User: The target is a primosomal protein N C-terminal domain-containing protein from Bacillaceae.

Target sequence: MTLITVAHQEAPAAAKTAEKIAAYMRKQLSNEAVVLGPVASPIARLHDRYRYQCMIKYKREPNVTAALKAVIDRYQADAAHGGAAITVDTNPYMMM

Starting nanobody, numbered sequentially along its chain: EVQLVESGGGLVQAGGSLRLSCVASGISISGNLLAWYRQPPGNERDWVATIARSSTAYADSVKGRFTVSRDNAKNTLYLQMNSLEPEDTATYYCWDFDNDIWGQGTLVTVSS

Predicted starting complex, target first:
Amino acid sequence: MTLITVAHQEAPAAAKTAEKIAAYMRKQLSNEAVVLGPVASPIARLHDRYRYQCMIKYKREPNVTAALKAVIDRYQADAAHGGAAITVDTNPYMMM
Amino acid sequence: EVQLVESGGGLVQAGGSLRLSCVASGISISGNLLAWYRQPPGNERDWVATIARSSTAYADSVKGRFTVSRDNAKNTLYLQMNSLEPEDTATYYCWDFDNDIWGQGTLVTVSS
Repeated sequence: MTLITVAHQEAPAAAKTAEKIAAYMRKQLSNEAVVLGPVASPIARLHDRYRYQCMIKYKREPNVTAALKAVIDRYQADAAHGGAAITVDTNPYMMM
Repeated sequence: EVQLVESGGGLVQAGGSLRLSCVASGISISGNLLAWYRQPPGNERDWVATIARSSTAYADSVKGRFTVSRDNAKNTLYLQMNSLEPEDTATYYCWDFDNDIWGQGTLVTVSS
């Protein structure tokens, strides 16, 4: 199970980026994987940033790690220049 | 006008090699997340390979045989396919995540 969080200073940009990532993950994974969201984080604004989250539920998806790394790589430079910041948690129980 | 055009498909014998090209126009692919997909006859479109700024990823069925690369100067995405098997027979598509556009596909047929 994997939680993807997208943070941006503007809520529409965070939502749009999260929607693109969710659509991409649905294309990368089999029909047996479930992509939930994106939905606004319960803490909608923290430190002047809005957050949107997607949850990916899967059992046997050997390509999930590689697909996630590509997304992180794509957005890494964007975060440094005021773009969306992407966080991935493969053990979301710890987000409590 | 923005488009992706695949080429390089054809008929090849099992064990052979083929290099596909995907030429972008109207956009720059530098820094984009790009992917190759394939659709075997009568089946759904399957992911093959992805390339981002500094990383690549492959489906298990093609690891070690296929290599994705890009040439930013030529605005072109490549798929080098080695050790081809009949199961690799499909129409191959390139996709640009950043612009959400697909090419029209190029057919690869691998015969025994």

Every structure and every effect of a change discussed here is a computed prediction, not a measurement.

Would N32Y, in the binder's CDR1, disrupt binding to the target?

Model: No, predicted binding looks undisturbed. N32 only grazes the target's R74, and tyrosine makes no lasting contact, although the binder's F97 now packs against R74. The position seems too peripheral for a ring to help. The starting design remains the parent, the best design so far.

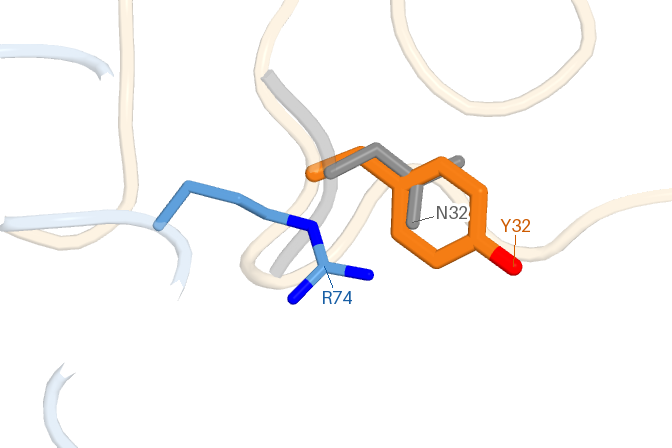
N32Y beside target R74, with the old side chain gray, the new one orange and target residues blue. The close-ups each come from a single predicted structure, whose polar contacts are dashed; some don't hold up in repeat predictions, and the text doesn't count them.

User: Does the D98S candidate bind the target less well than the parent?

Model: Yes, it is predicted to bind far less well. D98, in CDR3, lies against the target's R74, forms a salt bridge with it and makes a backbone hydrogen bond to target K20. With serine, no reliable bound arrangement emerges. Losing the negative charge opposite R74 is the likely cause, and D98 stays.

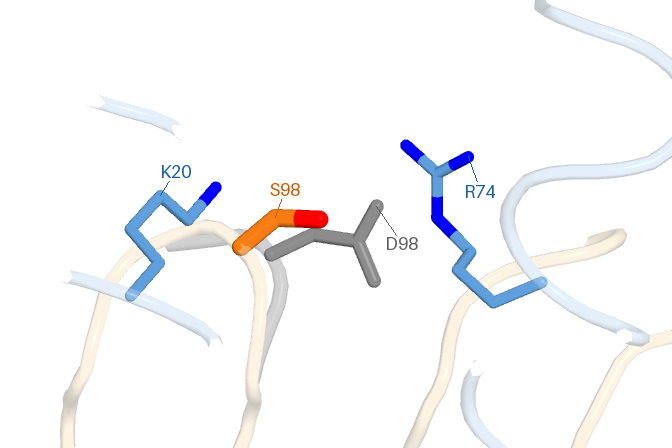
D98S overlaid on the parent's pose, with target K20 and R74.

User: Does T50L enhance binding to the target?

Model: Yes, it enhances predicted binding. T50, in CDR2, only brushes the target's Y24, Q28 and A70, whereas leucine packs against A70. An alanine on a helix leaves room for a partner, and the longer, nonpolar side chain probably fills space that threonine leaves open. This candidate becomes the parent.

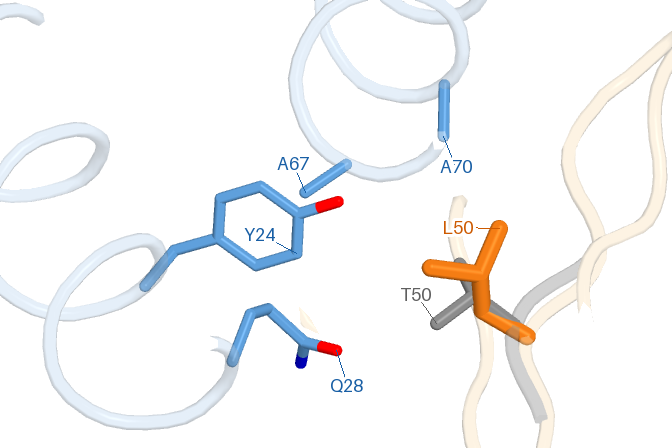
T50L with target Y24, Q28, A67 and A70.

User: After A52L, does the binder bind more or less avidly?

Model: Much less avidly, the prediction suggests. A52, also in CDR2, rests against the target's A70 and D73, and the leucine candidate has no dependable pose. Alanine apparently sits so close to the helix that there is no room for more. The change is dropped.

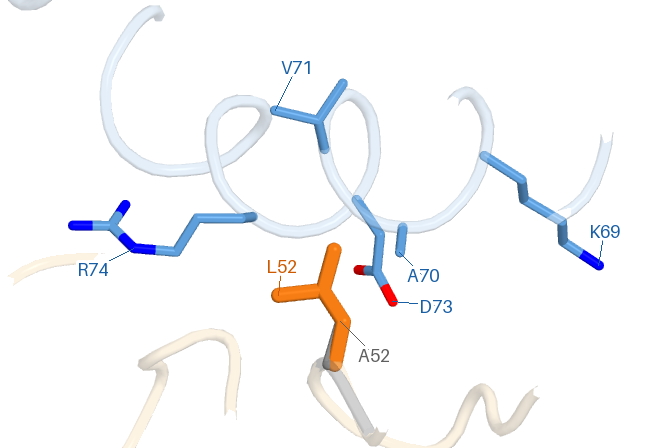
A52L overlaid on the parent's pose, with target K69, A70, V71, D73 and R74.

User: Would A52Y disrupt binding?

Model: Yes, modelled binding is severely disrupted. The snug fit of alanine against target A70 and D73 again gives way to an uncertain placement. An aliphatic and an aromatic replacement fare alike, which points to size as the problem. A52 stays.

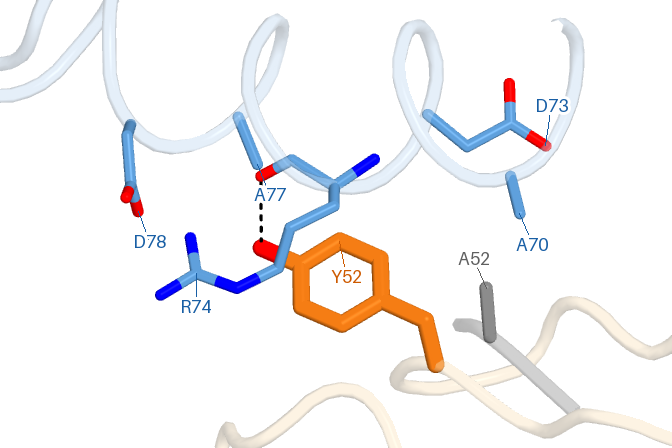
A52Y with target A70, D73, R74, A77 and D78.

User: Does the candidate with both S54K and A57G bind less well than the parent?

Model: No, it is predicted to bind better. In CDR2, S54 hydrogen-bonds to the target's D73 through side chain and backbone. Lysine keeps the backbone bond and reaches target Q76 with its side chain. Position 57 just skims target A66, whether alanine or glycine. The binder's W47 also gains packing on A66, and its S55 on target K69 and D73, so the loop may settle closer to the helix. Neither change can be credited alone, and both enter the new parent.

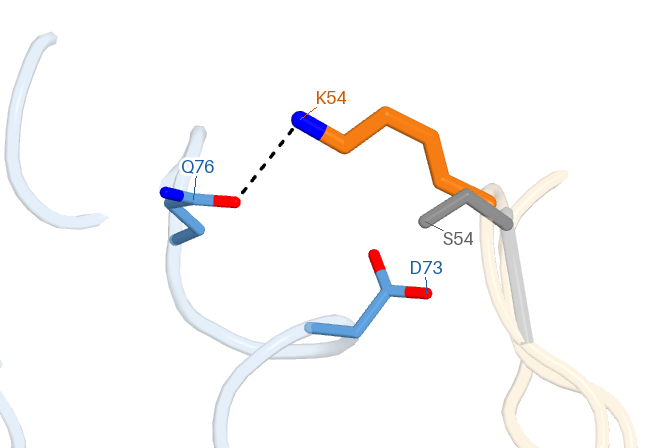
S54K with target D73 and Q76.

User: Does L33R enhance binding?

Model: No, it sharply reduces predicted binding. L33, in CDR1, nestles among the target's Y24, A70, V71 and R74, and with arginine no convincing complex forms. A positive charge is probably costly in this largely nonpolar spot, especially beside R74. The parent keeps L33.

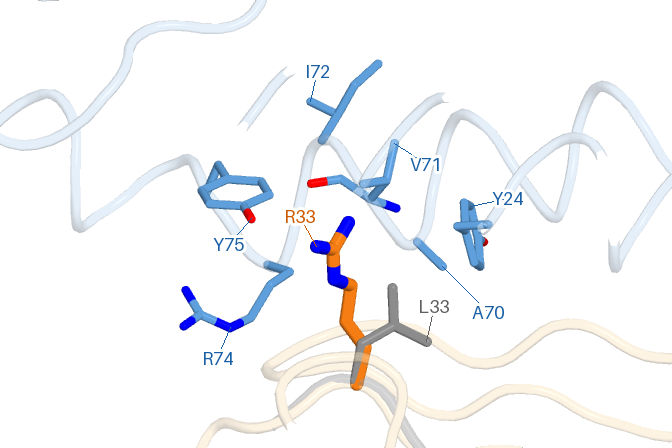
L33R overlaid on the parent's pose, with target Y24, A70, V71, I72, R74 and Y75.

User: After L50W, is binding more or less avid?

Model: Far less avid, by prediction. In this parent, L50 packs on the target's A67 and A70. Tryptophan lies against A66, K69 and A70 instead, while the binder's L33 loses target V71 and its S55 stops packing on target D73. The large ring seems to make its contacts at its neighbours' expense. L50 stays.

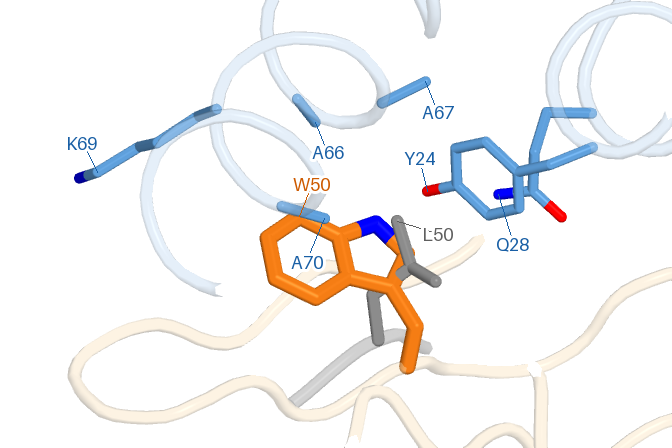
L50W with target Y24, Q28, A66, A67, K69 and A70.

User: Would D98S disrupt binding in the current parent?

Model: Yes, predicted binding is again badly disrupted. Aspartate still pairs with the target's R74 and bonds through its backbone to K20, and the serine candidate cannot be placed with confidence. The CDR2 changes apparently do not compensate for the missing salt bridge, so D98 remains.

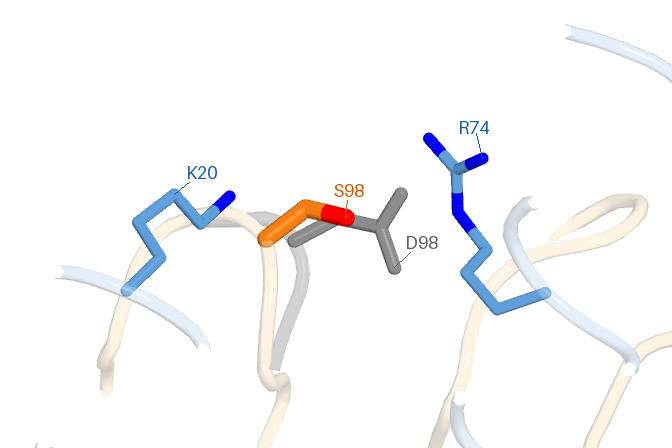
D98S overlaid on the current parent's pose, with target K20 and R74.

User: Does the D98G candidate bind less well than the parent?

Model: Yes, far less well in the prediction, with no settled pose. Glycine could in principle keep the backbone bond to target K20, but it can neither pack on R74 nor balance its charge. Serine shares that lack of charge, which suggests the carboxylate is what matters. The parent is unchanged.

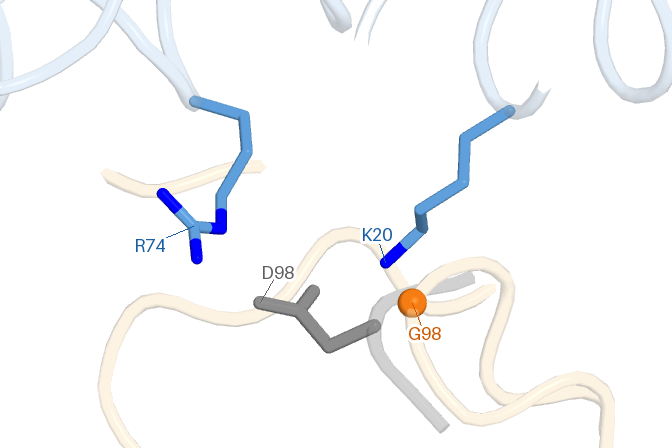
D98G overlaid on the parent's pose, with target K20 and R74.

User: Does L33I enhance binding?

Model: No, it reduces computed binding. Isoleucine touches the same target residues as leucine: Y24, A70, V71 and R74. Elsewhere, however, the binder's W47, S55 and F97 lose their packing on target A66, D73 and R74, respectively. Branching next to the backbone may shift how the binder sits, so being nonpolar seems insufficient here. L33 is retained.

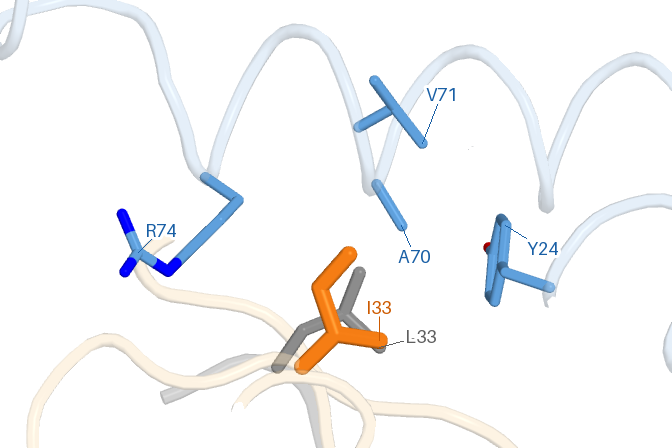
L33I with target Y24, A70, V71 and R74.

User: After F97T, does the binder bind more or less avidly?

Model: Much less avidly, as modelled. F97, in CDR3, packs against the target's K20, Y24, R74 and Y75. With threonine the binder adopts a different pose, in which T97 hydrogen-bonds to target K16. The phenyl ring probably anchors the original arrangement between the tyrosines and the long basic side chains, which a small polar residue cannot do. F97 stays.

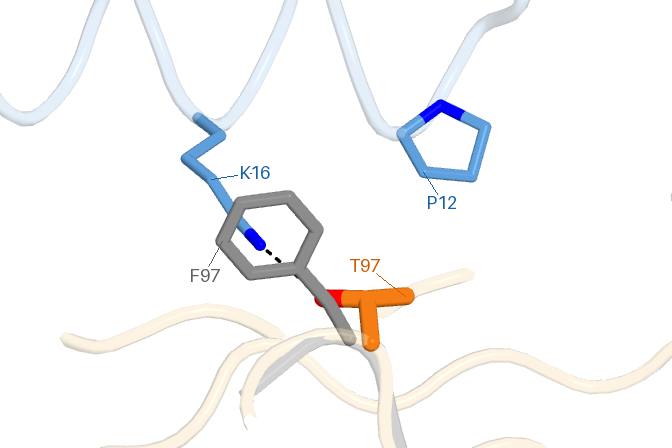
F97T with the parent overlaid on the candidate's pose, showing target P12 and K16.

User: Would R53M disrupt binding?

Model: No, predicted binding looks about the same. In this parent, R53 of CDR2 holds the target's D73 through its backbone, and methionine does likewise, so the charge seems dispensable. The binder's S55 and F97 lose packing on target K69 and R74, respectively, at no evident cost. With nothing gained, the parent keeps R53.

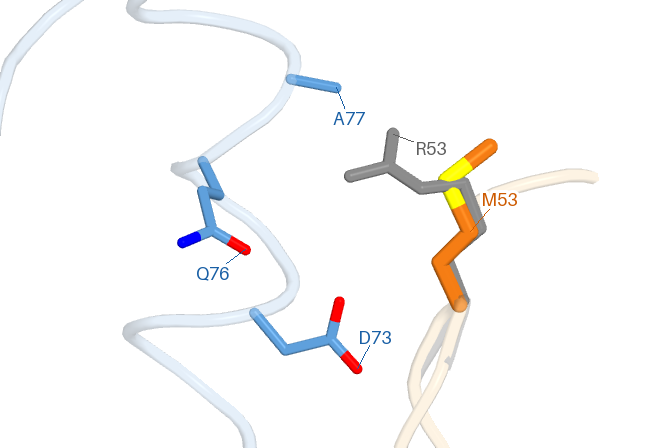
R53M with target D73, Q76 and A77.

User: Does the candidate carrying R53G and K54E bind less well than the parent?

Model: Yes, it is expected to bind less well. Both positions lose their backbone bonds to the target's D73, and position 54 loses its bond to target Q76. The binder's S55 backbone and A52 also let go of D73, and W47 leaves target A66, though F97 gains target I21. Glycine may loosen the loop, or glutamate may be repelled by D73; the pair cannot separate these explanations. Neither change is kept.

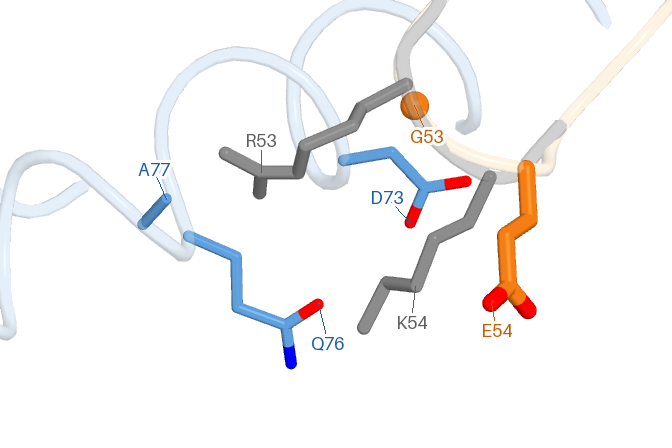
R53G and K54E with target D73, Q76 and A77.

User: Does A35N enhance binding?

Model: Yes, the prediction is for enhanced binding. A35, in CDR1, has no steady contact, whereas asparagine packs on the target's Y24 and hydrogen-bonds to it. The binder's L50 gains target A66, while L33, W47 and A52 lose target V71, A66 and A70, respectively. Giving the tyrosine a polar partner seems to outweigh those losses. This candidate is the new parent.

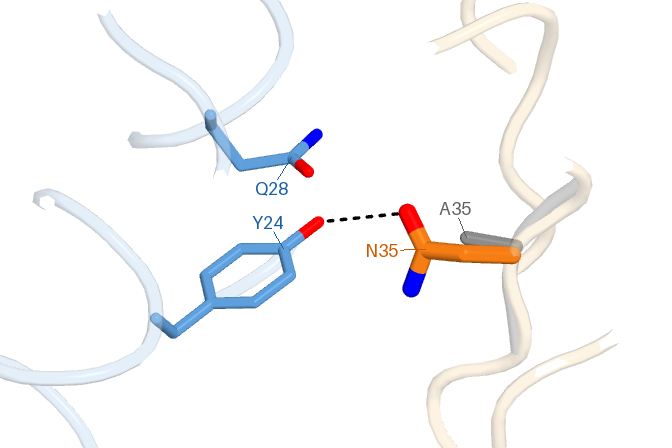
A35N with target Y24 and Q28.

User: After L50I, is binding more or less avid?

Model: Far less avid, according to the prediction. Leucine packs on the target's A66 and A70, and isoleucine on Y24 and A70. The binder's L33 and A52 regain target V71 and A70, but N35 stops packing on Y24 and F97 on target R74. Isoleucine may crowd N35 at the tyrosine, though these shifts do not fully explain so large a drop. L50 stays.

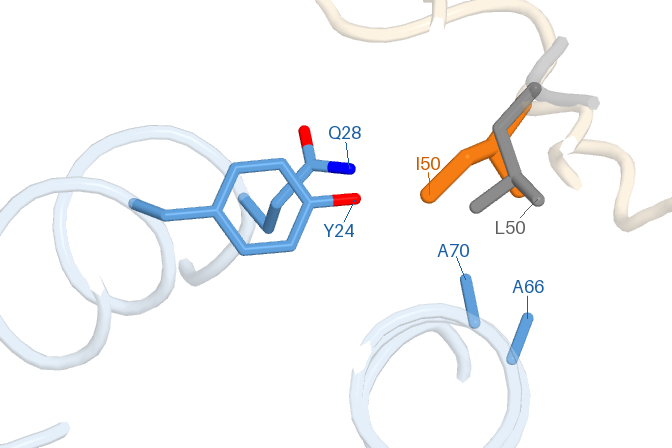
L50I with target Y24, Q28, A66 and A70.

User: Would N35I together with S55H disrupt binding?

Model: Yes, predicted binding weakens. I35 still packs on the target's Y24 but cannot hydrogen-bond to it. H55 keeps the backbone bond to target D73, with packing in place of serine's side-chain bond. The binder's L50 also loses target A66, and F97 loses target R74. Either missing hydrogen bond could be responsible, and the parent keeps both N35 and S55.

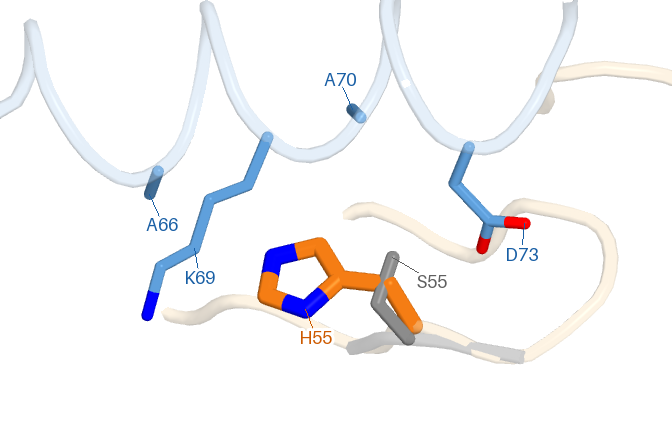
S55H with target A66, K69, A70 and D73.

User: Does the L50R candidate bind less well than the parent?

Model: Yes, it is computed to bind much less well. Arginine gives up leucine's packing on target A66 and A70, touching A67 and hydrogen-bonding to Q28 and N63 instead. The binder's L33 regains target V71, but its A52, R53 and K54 all lose their hold on target D73. The new bonds appear to come at the price of CDR2's grip, so the change is dropped.

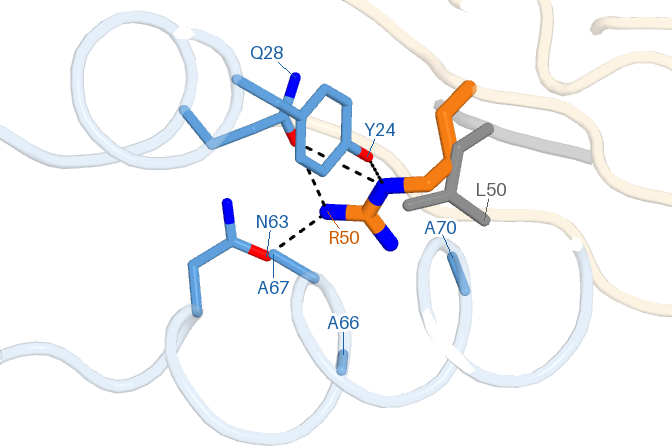
L50R with target Y24, Q28, N63, A66, A67 and A70.

User: Does L33R enhance binding in the current parent?

Model: No, predicted binding falls steeply. Leucine here packs on the target's Y24, A70 and R74, and arginine again leaves the binder without a credible pose. Even with N35 nearby, the site seems unable to accept a long, positively charged side chain. L33 stays.

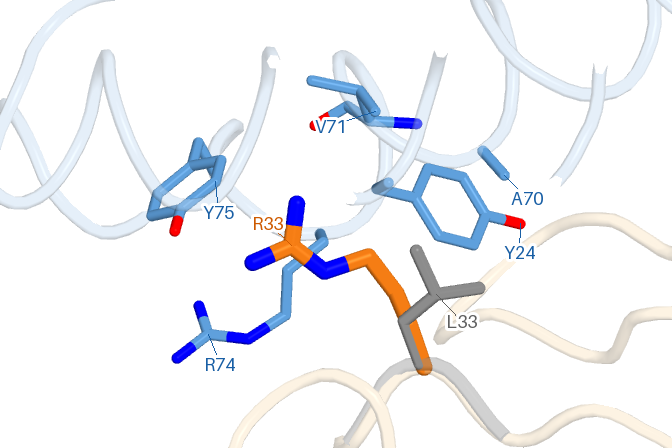
L33R overlaid on the current parent's pose, with target Y24, A70, V71, R74 and Y75.

User: Which design is best overall?

Model: The one carrying A35N, T50L, S54K and A57G. It is predicted to bind far better than the starting design, with a confidently modelled interface.

Final sequence: EVQLVESGGGLVQAGGSLRLSCVASGISISGNLLNWYRQPPGNERDWVALIARKSTGYADSVKGRFTVSRDNAKNTLYLQMNSLEPEDTATYYCWDFDNDIWGQGTLVTVSS

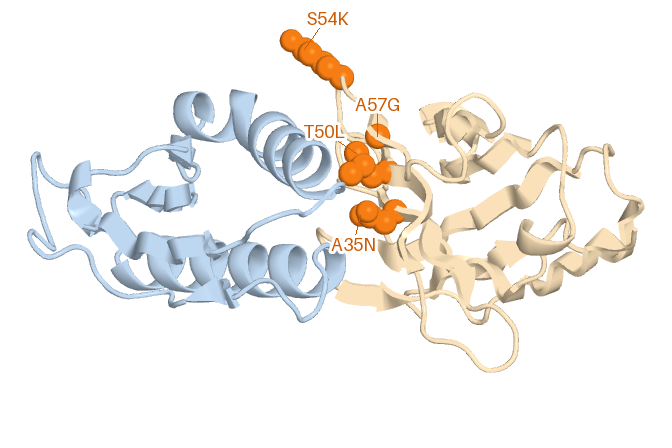
The final complex, with the target pale blue, the binder pale orange and side chains that differ from the start as orange spheres.

User: What does this target want from a binder?

Model: The predictions favor a close fit to a helical surface centred on the target's Y24, A70, D73 and R74. On the binder, that means leucine at 33 and 50 for nonpolar packing, phenylalanine at 97 against target K20, Y24, R74 and Y75, and aspartate at 98 to pair with R74. Asparagine at 35 suits target Y24, offering both packing and a hydrogen bond.

In CDR2 they favor a small residue at 52 and a loop whose backbone at 53 to 55 bonds to target D73, joined by the S55 side chain. Position 53 tolerates methionine, as 32 in CDR1 tolerates tyrosine, while K54 and G57 are supported only as a pair. The binder's Y37, W47, W95 and W102 cover target Y24, K27, Q28 and N63, but their importance is untested.

The predictions argue against arginine or isoleucine at 33 and 50, tryptophan at 50, bulk at 52, a small polar residue at 97 and removing the acid at 98. They also disfavor R53G with K54E and N35I with S55H, both of which give up hydrogen bonds to the target.